# Substitutions in a minibinder against a Staphylococcus nucleotidyltransferase family protein

The surface that the binder covers on this Staphylococcus nucleotidyltransferase family protein is an exposed strand edge, flanked by helices and loops bearing aromatic, aliphatic and lysine side chains. The 63-residue minibinder pairs its second strand with that edge and places a helix on either side.

Target sequence: MQQNLNGDILTDVNFKDFYQFYNKNDSLVTILTIPLTTSIPFGVLTVNENQNITMIEEKPKIKNYISGGCYIFNKEIIKKVPKNKNLKMTDFLEKLINDNISISSYVHNGVWIDAGTWEDLKKAKSIFL

Starting binder sequence: MSRLQRRLREYLRRVREEGPDLPPLVIPVDEDGEDEPDEVLIIFPSPESEDLSPELLAARRAR

Predicted starting complex, target first:
């Protein structure tokens, strides 16, 4: 199955800018992040600790940032990775946050598509492409 | 630094052409050359499977 699609667009990330962002910040970790907006197709209720409803929001849109799979680690952070066991990146990052280690987000608002998603999209839109 | 940029572009092109089964790209970033690098850049081919292992993070294997 061919993964080389029209436009040749997997991402337009400028990695020099990514590294320069890391250098300008005092953080020891920088993550390339992708904004993601989702909508909940329901009324969403906020319930306090006394079991009282304090807010309702109809079909809210929630903006989050997901990992784009690109990380810059200062050498001192690499030393914190346990030897002799594997960690999920999310568990390691949670540990750093709990240790008050600053982690910066380089937000990429441009094109970012992984190869698997591009193939799924191509199959879904094969009539047009 | 231009060699680093070319290496990154070639890796990302390979991910596009060959899919997400490639090993992560691990690059020690060394602005002065020769000495121990101050940073490591890690690029995973898929955001769904991002595991840290001792072998991945050994600076000497990052070339």
């Amino acid at each position: 199955m061919q993964q080389n699609l029209n436009g040749d667009i997997l991402t337009d990330v400028n990695f020099k800018d990514f590294y320069q962002f890391y250098n300008k910040n005092d953080s020891l970790v920088t993550i390339l992040t992708i904004p993601l907006t989702t909508s909940i197709p329901f009324g969403v209720l906020t319930v306090n600790e006394n079991q009282n409803i304090t807010m309702i929001e109809e079909k809210p849109k929630i903006k989050n940032y997901i990992s784009g799979g690109c990380y810059i680690f200062n050498k001192e952070i690499i030393k914190k990775v346990p030897k002799n066991k594997n960690l999920k990146m999310t568990d390691f990052l949670e540990k750093l946050i709990n240790d008050n280690i600053s982690i910066s987000s380089y937000v990429h608002n441009g094109v970012w598509i992984d190869a698997g998603t591009w193939e799924d999209l191509k199959k879904a839109k094969s009539i047009f492409l | 630094m231009s060699r680093l940029q070319r290496r990154l572009r070639e890796y990302l092109r390979r991910v596009r052409e060959e899919g997400p089964d490639l090993p992560p790209l691990v690059i020690p970033v060394d602005e002065d050359g020769e000495d121990e690098p101050d940073e490591v850049l890690i690029i995973f081919p898929s955001p769904e499977s991002e595991d840290l292992s001792p072998e991945l993070l050994a600076a000497r294997r990052a070339r």

Nothing here is measured in a lab: the structures are predicted, and each effect is judged from the computed interface. Every candidate is made from, and compared with, the working design, meaning the best one so far.

## Phe44Leu/Glu48Lys

The predicted effect of Phe44Leu/Glu48Lys is negative. Binder Phe44 rests against target Tyr71 and Met89, whereas Glu48 has no lasting partner. The candidate cannot be placed reliably on the target. Loss of the ring is the likelier cause, though the substitutions are not tested separately.

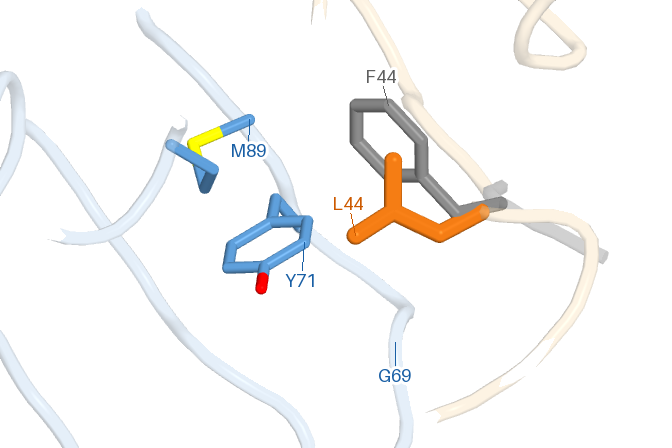
Phe44Leu beside target Gly69, Tyr71 and Met89, with the old side chain gray, the new one orange and target residues blue. Here and below, any dashes link polar atoms that lie close in one sampled model; the text goes by what most predictions agree on, which may be fewer bonds.

## Asp51Arg

Asp51Arg brings a large predicted gain and enters the working design. In this binder loop, aspartate only grazes target Leu87 and Lys88. Arginine lies along both and hydrogen-bonds to the backbone and side chain of target Asn86. Its longer reach and hydrogen-bond donors probably suit this target loop.

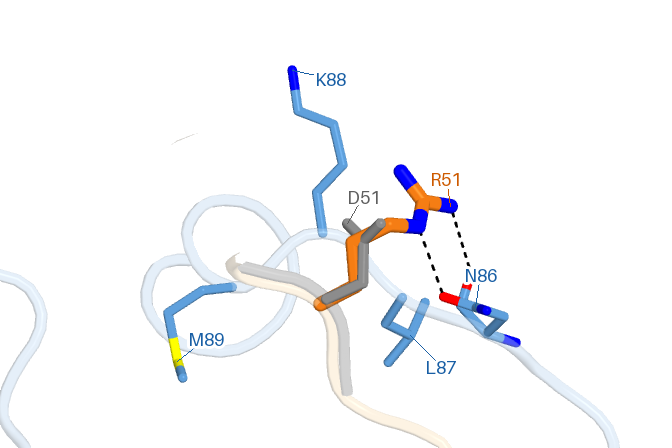
Asp51Arg with target Asn86, Leu87, Lys88 and Met89.

## Pro54Asp/Arg60Phe

Pro54Asp/Arg60Phe, in the binder's second helix, is predicted to boost binding, and both substitutions are kept. Asp54 retains proline's contact with target Lys83 and adds a hydrogen bond to the target backbone at Asn84. Phe60 settles against target Lys75 and Ile78, where arginine merely brushed Ile78. Either or both could be responsible.

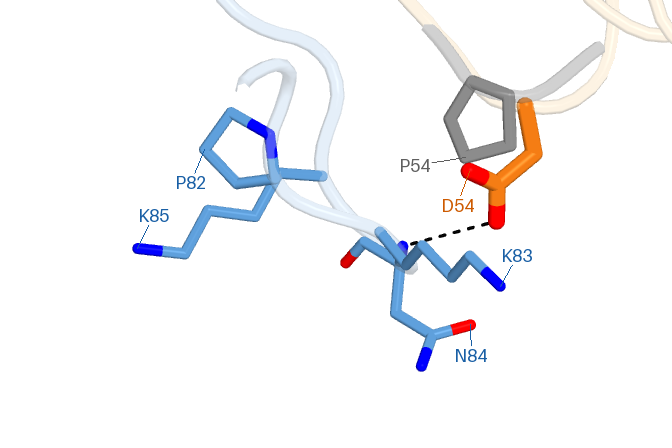
Pro54Asp beside target Pro82, Lys83, Asn84 and Lys85.

## Pro37Lys/Ile42Arg

Pro37Lys/Ile42Arg is a far poorer predicted binder, with no dependable placement on the target. Binder Pro37 hardly meets the target, but Ile42 pairs its backbone with target Tyr71 and leans on Phe73. Forcing a charge into that nonpolar contact plausibly disrupts the strand pairing.

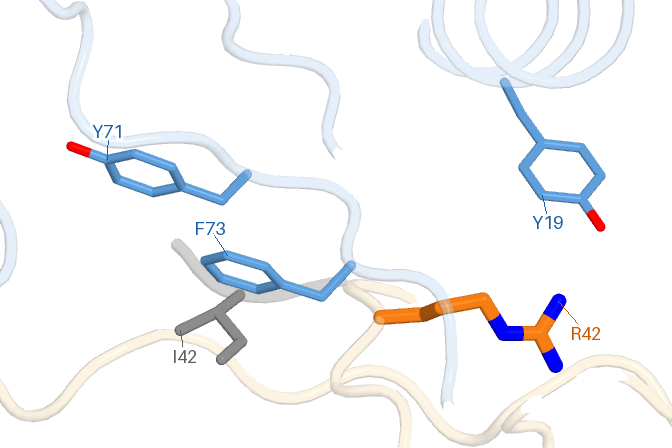
Ile42Arg, laid onto the earlier design's pose, with target Tyr19, Tyr71 and Phe73.

## Arg16Val/Leu52Pro

Arg16Val/Leu52Pro is predicted to diminish binding sharply, leaving the bound arrangement uncertain. Binder Arg16 touches target Leu10, while Leu52 nestles among target Val81, Met89 and Phe92 and pairs its backbone with Leu87. Proline is shorter and lacks an amide hydrogen, so it may spoil both roles of Leu52.

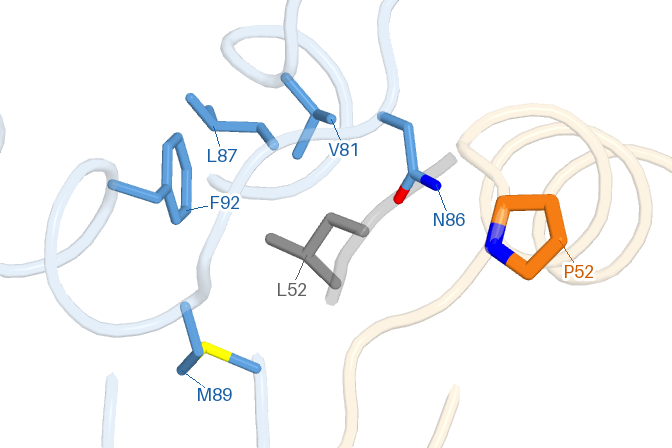
Leu52Pro, overlaid on the earlier design's pose, with target Val81, Leu87, Met89 and Phe92.

## Leu57Tyr

Leu57Tyr gives a predicted loss. On the binder's second helix, tyrosine keeps leucine's contacts with target Ile78 and Val81 and also reaches Phe73. The contacts do not explain the decline.

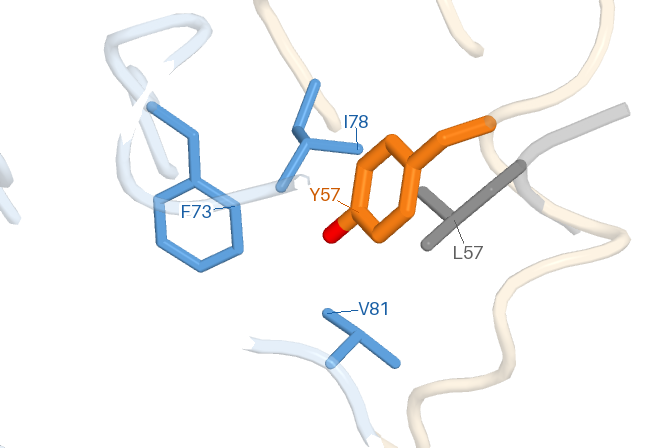
Leu57Tyr with target Phe73, Ile78 and Val81.

## Leu12Ala/Leu52Lys

Leu12Ala/Leu52Lys is predicted to be very harmful. In the binder's first helix, Ala12 still meets target Leu10 but no longer Trp112. Lys52 holds none of leucine's contacts, and the binder shifts, losing the backbone bond from its Glu50 to target Met89. As with proline, the likely problem is an unfilled hydrophobic pocket, although Ala12 may contribute.

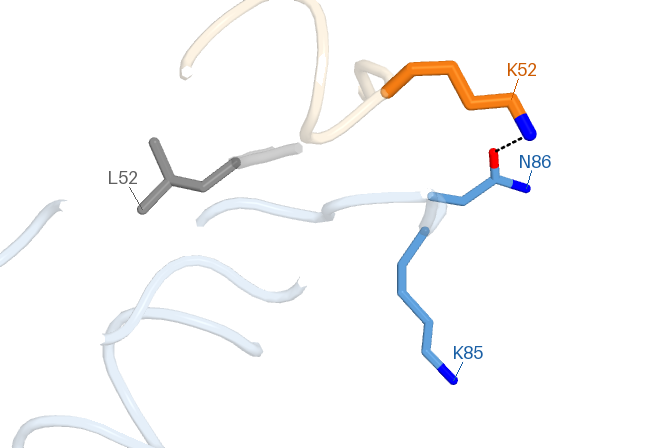
Leu52Lys near target Lys85 and Asn86, with the old binder laid onto the new pose.

## Leu8Asn/Asp38Asn

For Leu8Asn/Asp38Asn, the predicted effect is negative. Binder Asn8 still touches target Phe15, but offers the ring a polar amide. On the binder's second strand, Asn38 keeps the backbone pairing with target Lys75 while trading a salt bridge for a hydrogen bond. Either change could account for the loss.

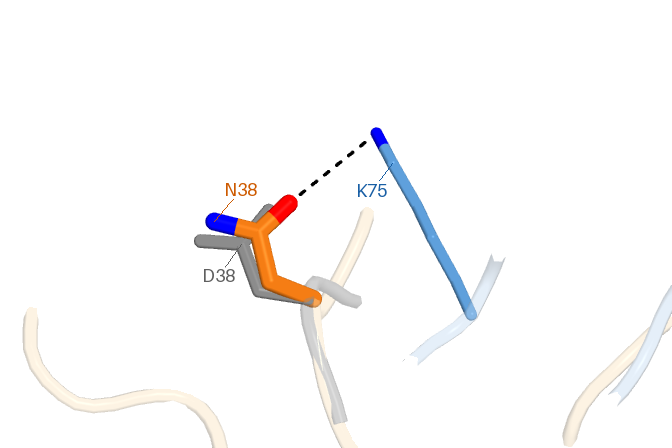
Asp38Asn beside target Lys75.

## Glu39Val

Glu39Val is predicted to be harmless, but offers no gain and is not kept. Valine on the binder's second strand stays against target Tyr19 and Tyr22, giving up the hydrogen bond to Tyr19 and the contact with Ile72. Those interactions appear dispensable.

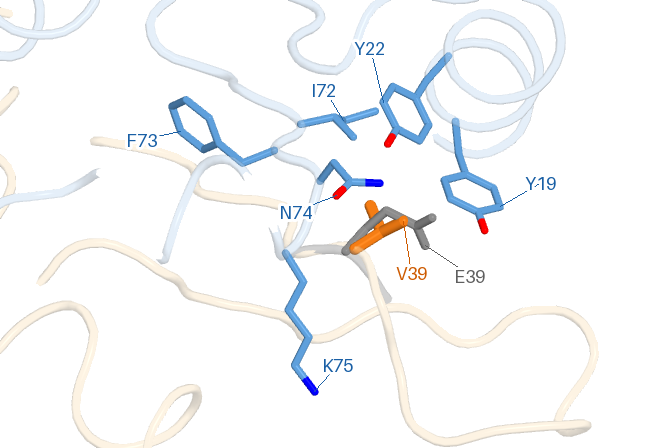
Glu39Val with target Tyr19, Tyr22 and Ile72.

## Val40Leu/Glu50Asp

Val40Leu/Glu50Asp makes a poorer predicted binder. Binder Leu40 keeps its strand pairing and touches target Ile78, but loses side-chain contact with Phe73. Asp50 preserves the loop's hydrogen bonds while its packing moves from target Tyr71 to Met89. Both substitutions are conservative, suggesting that exact shape matters at one site or both.

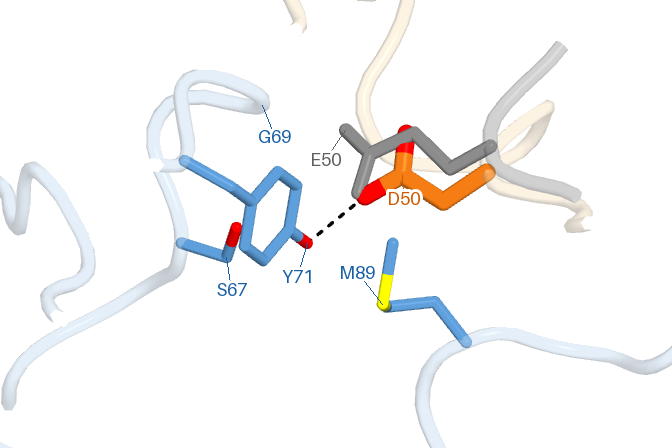
Glu50Asp with target Ser67, Gly69, Tyr71 and Met89.

## Glu39Lys/Arg51Lys

Glu39Lys/Arg51Lys is predicted to diminish binding. Binder Lys39 retains only target Tyr22 as a partner. Lys51 loses the hydrogen bond to the target's Asn86 backbone and the contact with Lys88. Positive charge alone may not replace arginine, though Lys39 confounds the comparison.

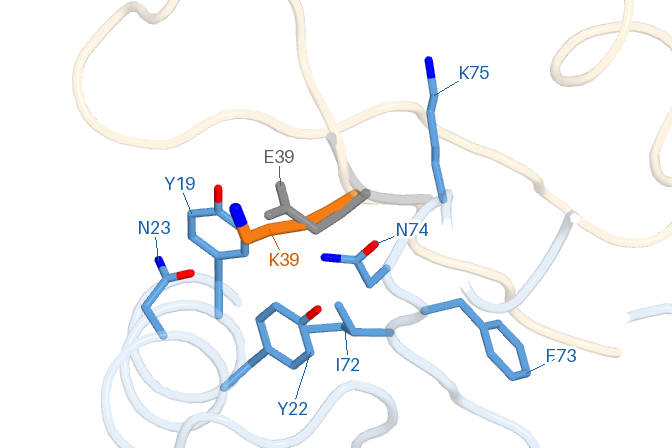
Glu39Lys with target Tyr19, Tyr22, Ile72 and Lys75.

## Glu39Tyr/Val40Ser

The result of Glu39Tyr/Val40Ser is a predicted loss. Binder Tyr39 covers the same target residues as glutamate, without the hydrogen bond. Ser40 maintains backbone pairing but gives up valine's packing against target Phe73 and Ile78. Since position 39 tolerates losing its hydrogen bond, the small polar serine is the stronger suspect.

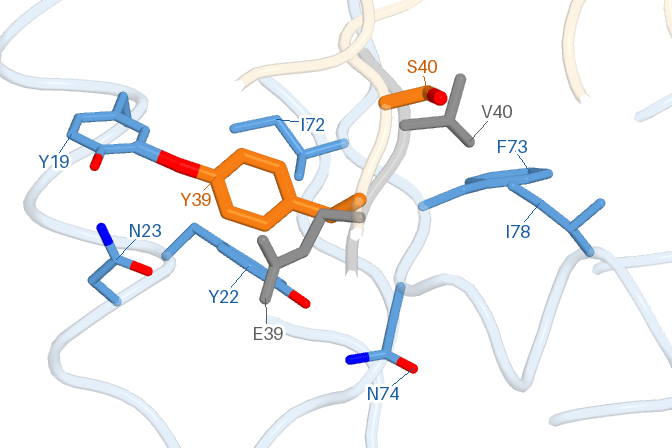
Glu39Tyr/Val40Ser with target Tyr19, Tyr22, Ile72, Phe73 and Ile78.

## Arg9Val

The predicted effect of Arg9Val is neutral, and the working design stands. Arginine in the binder's first helix hydrogen-bonds to the backbone of target Thr11, whereas valine just skims Leu10. That bond seems to add little.

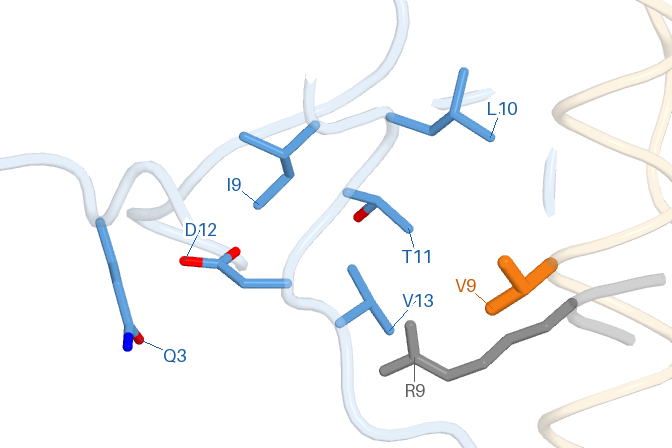
Arg9Val near target Leu10, Thr11 and Val13.

## Phe44Ala/Pro54Asp site: Phe44Ala/Asp54His

Phe44Ala/Asp54His produces a large predicted loss. Binder Ala44 keeps its backbone bond to target Gly69 but no longer reaches Tyr71 or Met89. His54 stays by target Lys83 without bonding to Asn84, and the binder moves on the surface. Together with the Phe44Leu candidate, this suggests that the ring matters, although neither isolates it.

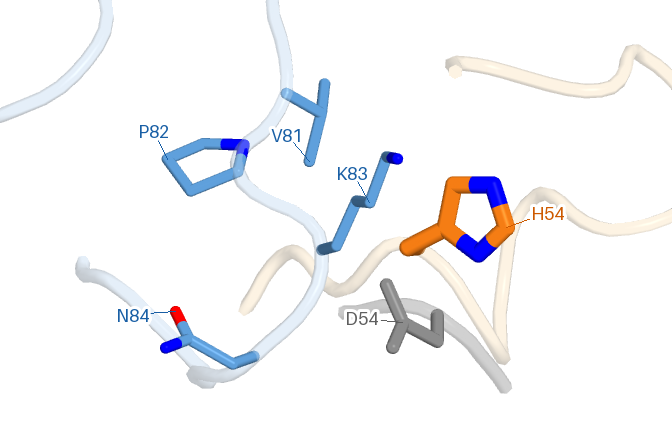
Asp54His with target Val81, Pro82, Lys83 and Asn84.

## Leu12Ile/Glu39Phe

Leu12Ile/Glu39Phe leaves predicted binding about level and is not adopted. Binder Ile12 keeps target Leu10 and Trp112 and adds Thr11 and Phe15. Phe39 preserves glutamate's packing without its hydrogen bond, while binder Val29 loses touch with target Tyr19. Both substitutions may be tolerated, or their effects may cancel.

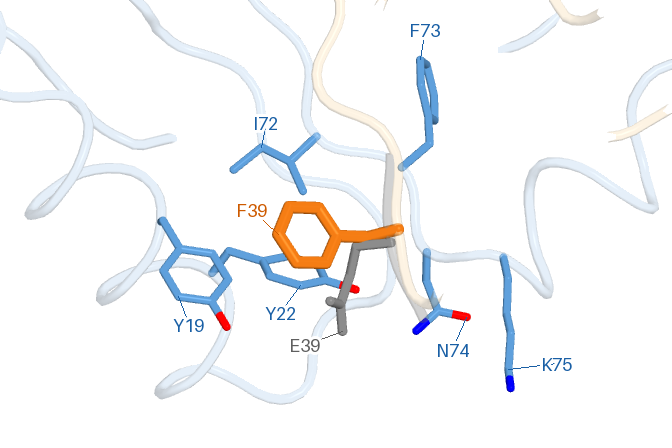
Glu39Phe with target Tyr19, Tyr22 and Ile72.

## Val29Leu/Asp30Pro

Val29Leu/Asp30Pro is predicted to be helpful and joins the working design. Leu29, on the binder's first strand, meets target Tyr19 as valine did. Pro30 lightly brushes that ring, where aspartate had no stable contact. Binder Glu39 also gains a hydrogen bond to target Tyr22 and contact with Phe73. A fuller side chain or a stiffer loop might improve the fit, but the two cannot be separated.

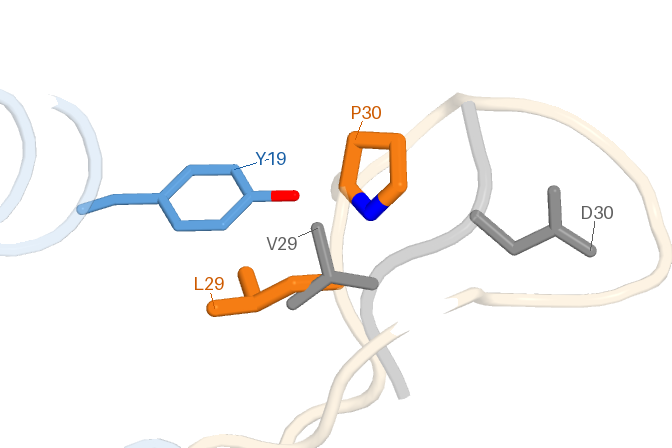
Val29Leu/Asp30Pro beside target Tyr19.

## Ile43Val

Ile43Val is a comparable predicted binder, so isoleucine stays. At the end of the binder's second strand, valine holds the contact with target Cys70 but loses Phe15, apparently at little cost.

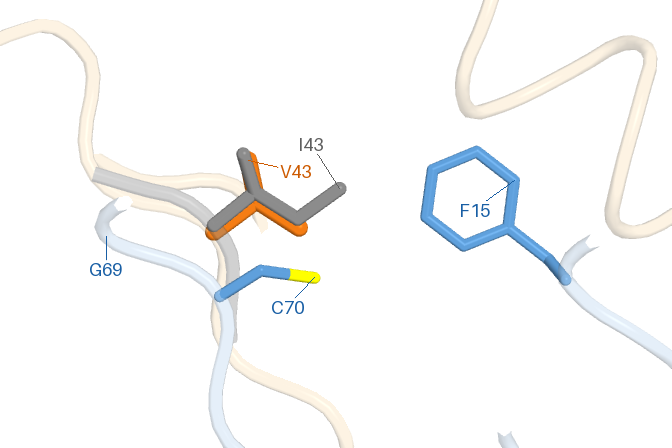
Ile43Val with target Phe15, Gly69 and Cys70.

## The resulting design

The best design overall carries Val29Leu/Asp30Pro/Asp51Arg/Pro54Asp/Arg60Phe. It is a far better predicted binder than the start, and its interface is modelled with confidence.

Final binder sequence: MSRLQRRLREYLRRVREEGPDLPPLVIPLPEDGEDEPDEVLIIFPSPESERLSDELLAAFRAR

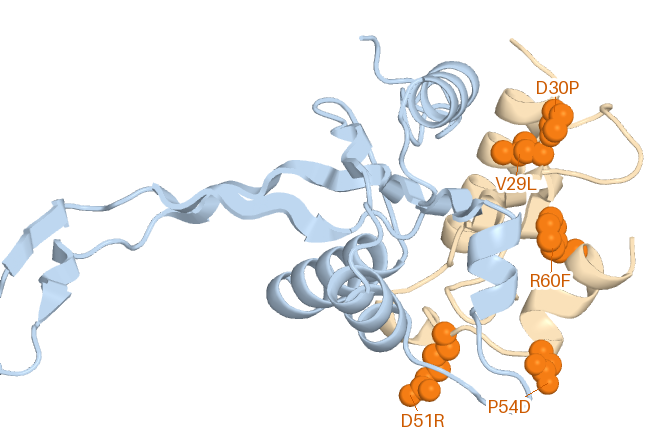
The whole final complex, with the target pale blue, the binder pale orange and side chains that differ from the start as orange spheres.

## What this target wants from a binder

The predictions favor backbone pairing between binder residues 38 to 44 and the target's strand edge, supported by nonpolar side chains: Val40 and Ile42 against target Phe73, and Phe44 against target Tyr71 and Met89. In the following binder loop, they favor Leu52 in the hydrophobic pocket and Arg51 reaching target Asn86. Arg51 is the only gain traced to a single substitution, and these other preferences are inferred from paired changes.

Around this core, the favored binder pairs are Leu29 with Pro30 near target Tyr19, and Asp54 with Phe60 near target Asn84 and Ile78. Binder Leu8, Asp38 and Glu50 appear worth retaining, while positions 9, 39 and 43 each accept valine.

The predictions disfavor tyrosine at binder position 57. With less certainty about the individual causes, they also argue against positive charge at 42 or 52, proline at 52, serine or leucine at 40, and removing the aromatic ring at 44.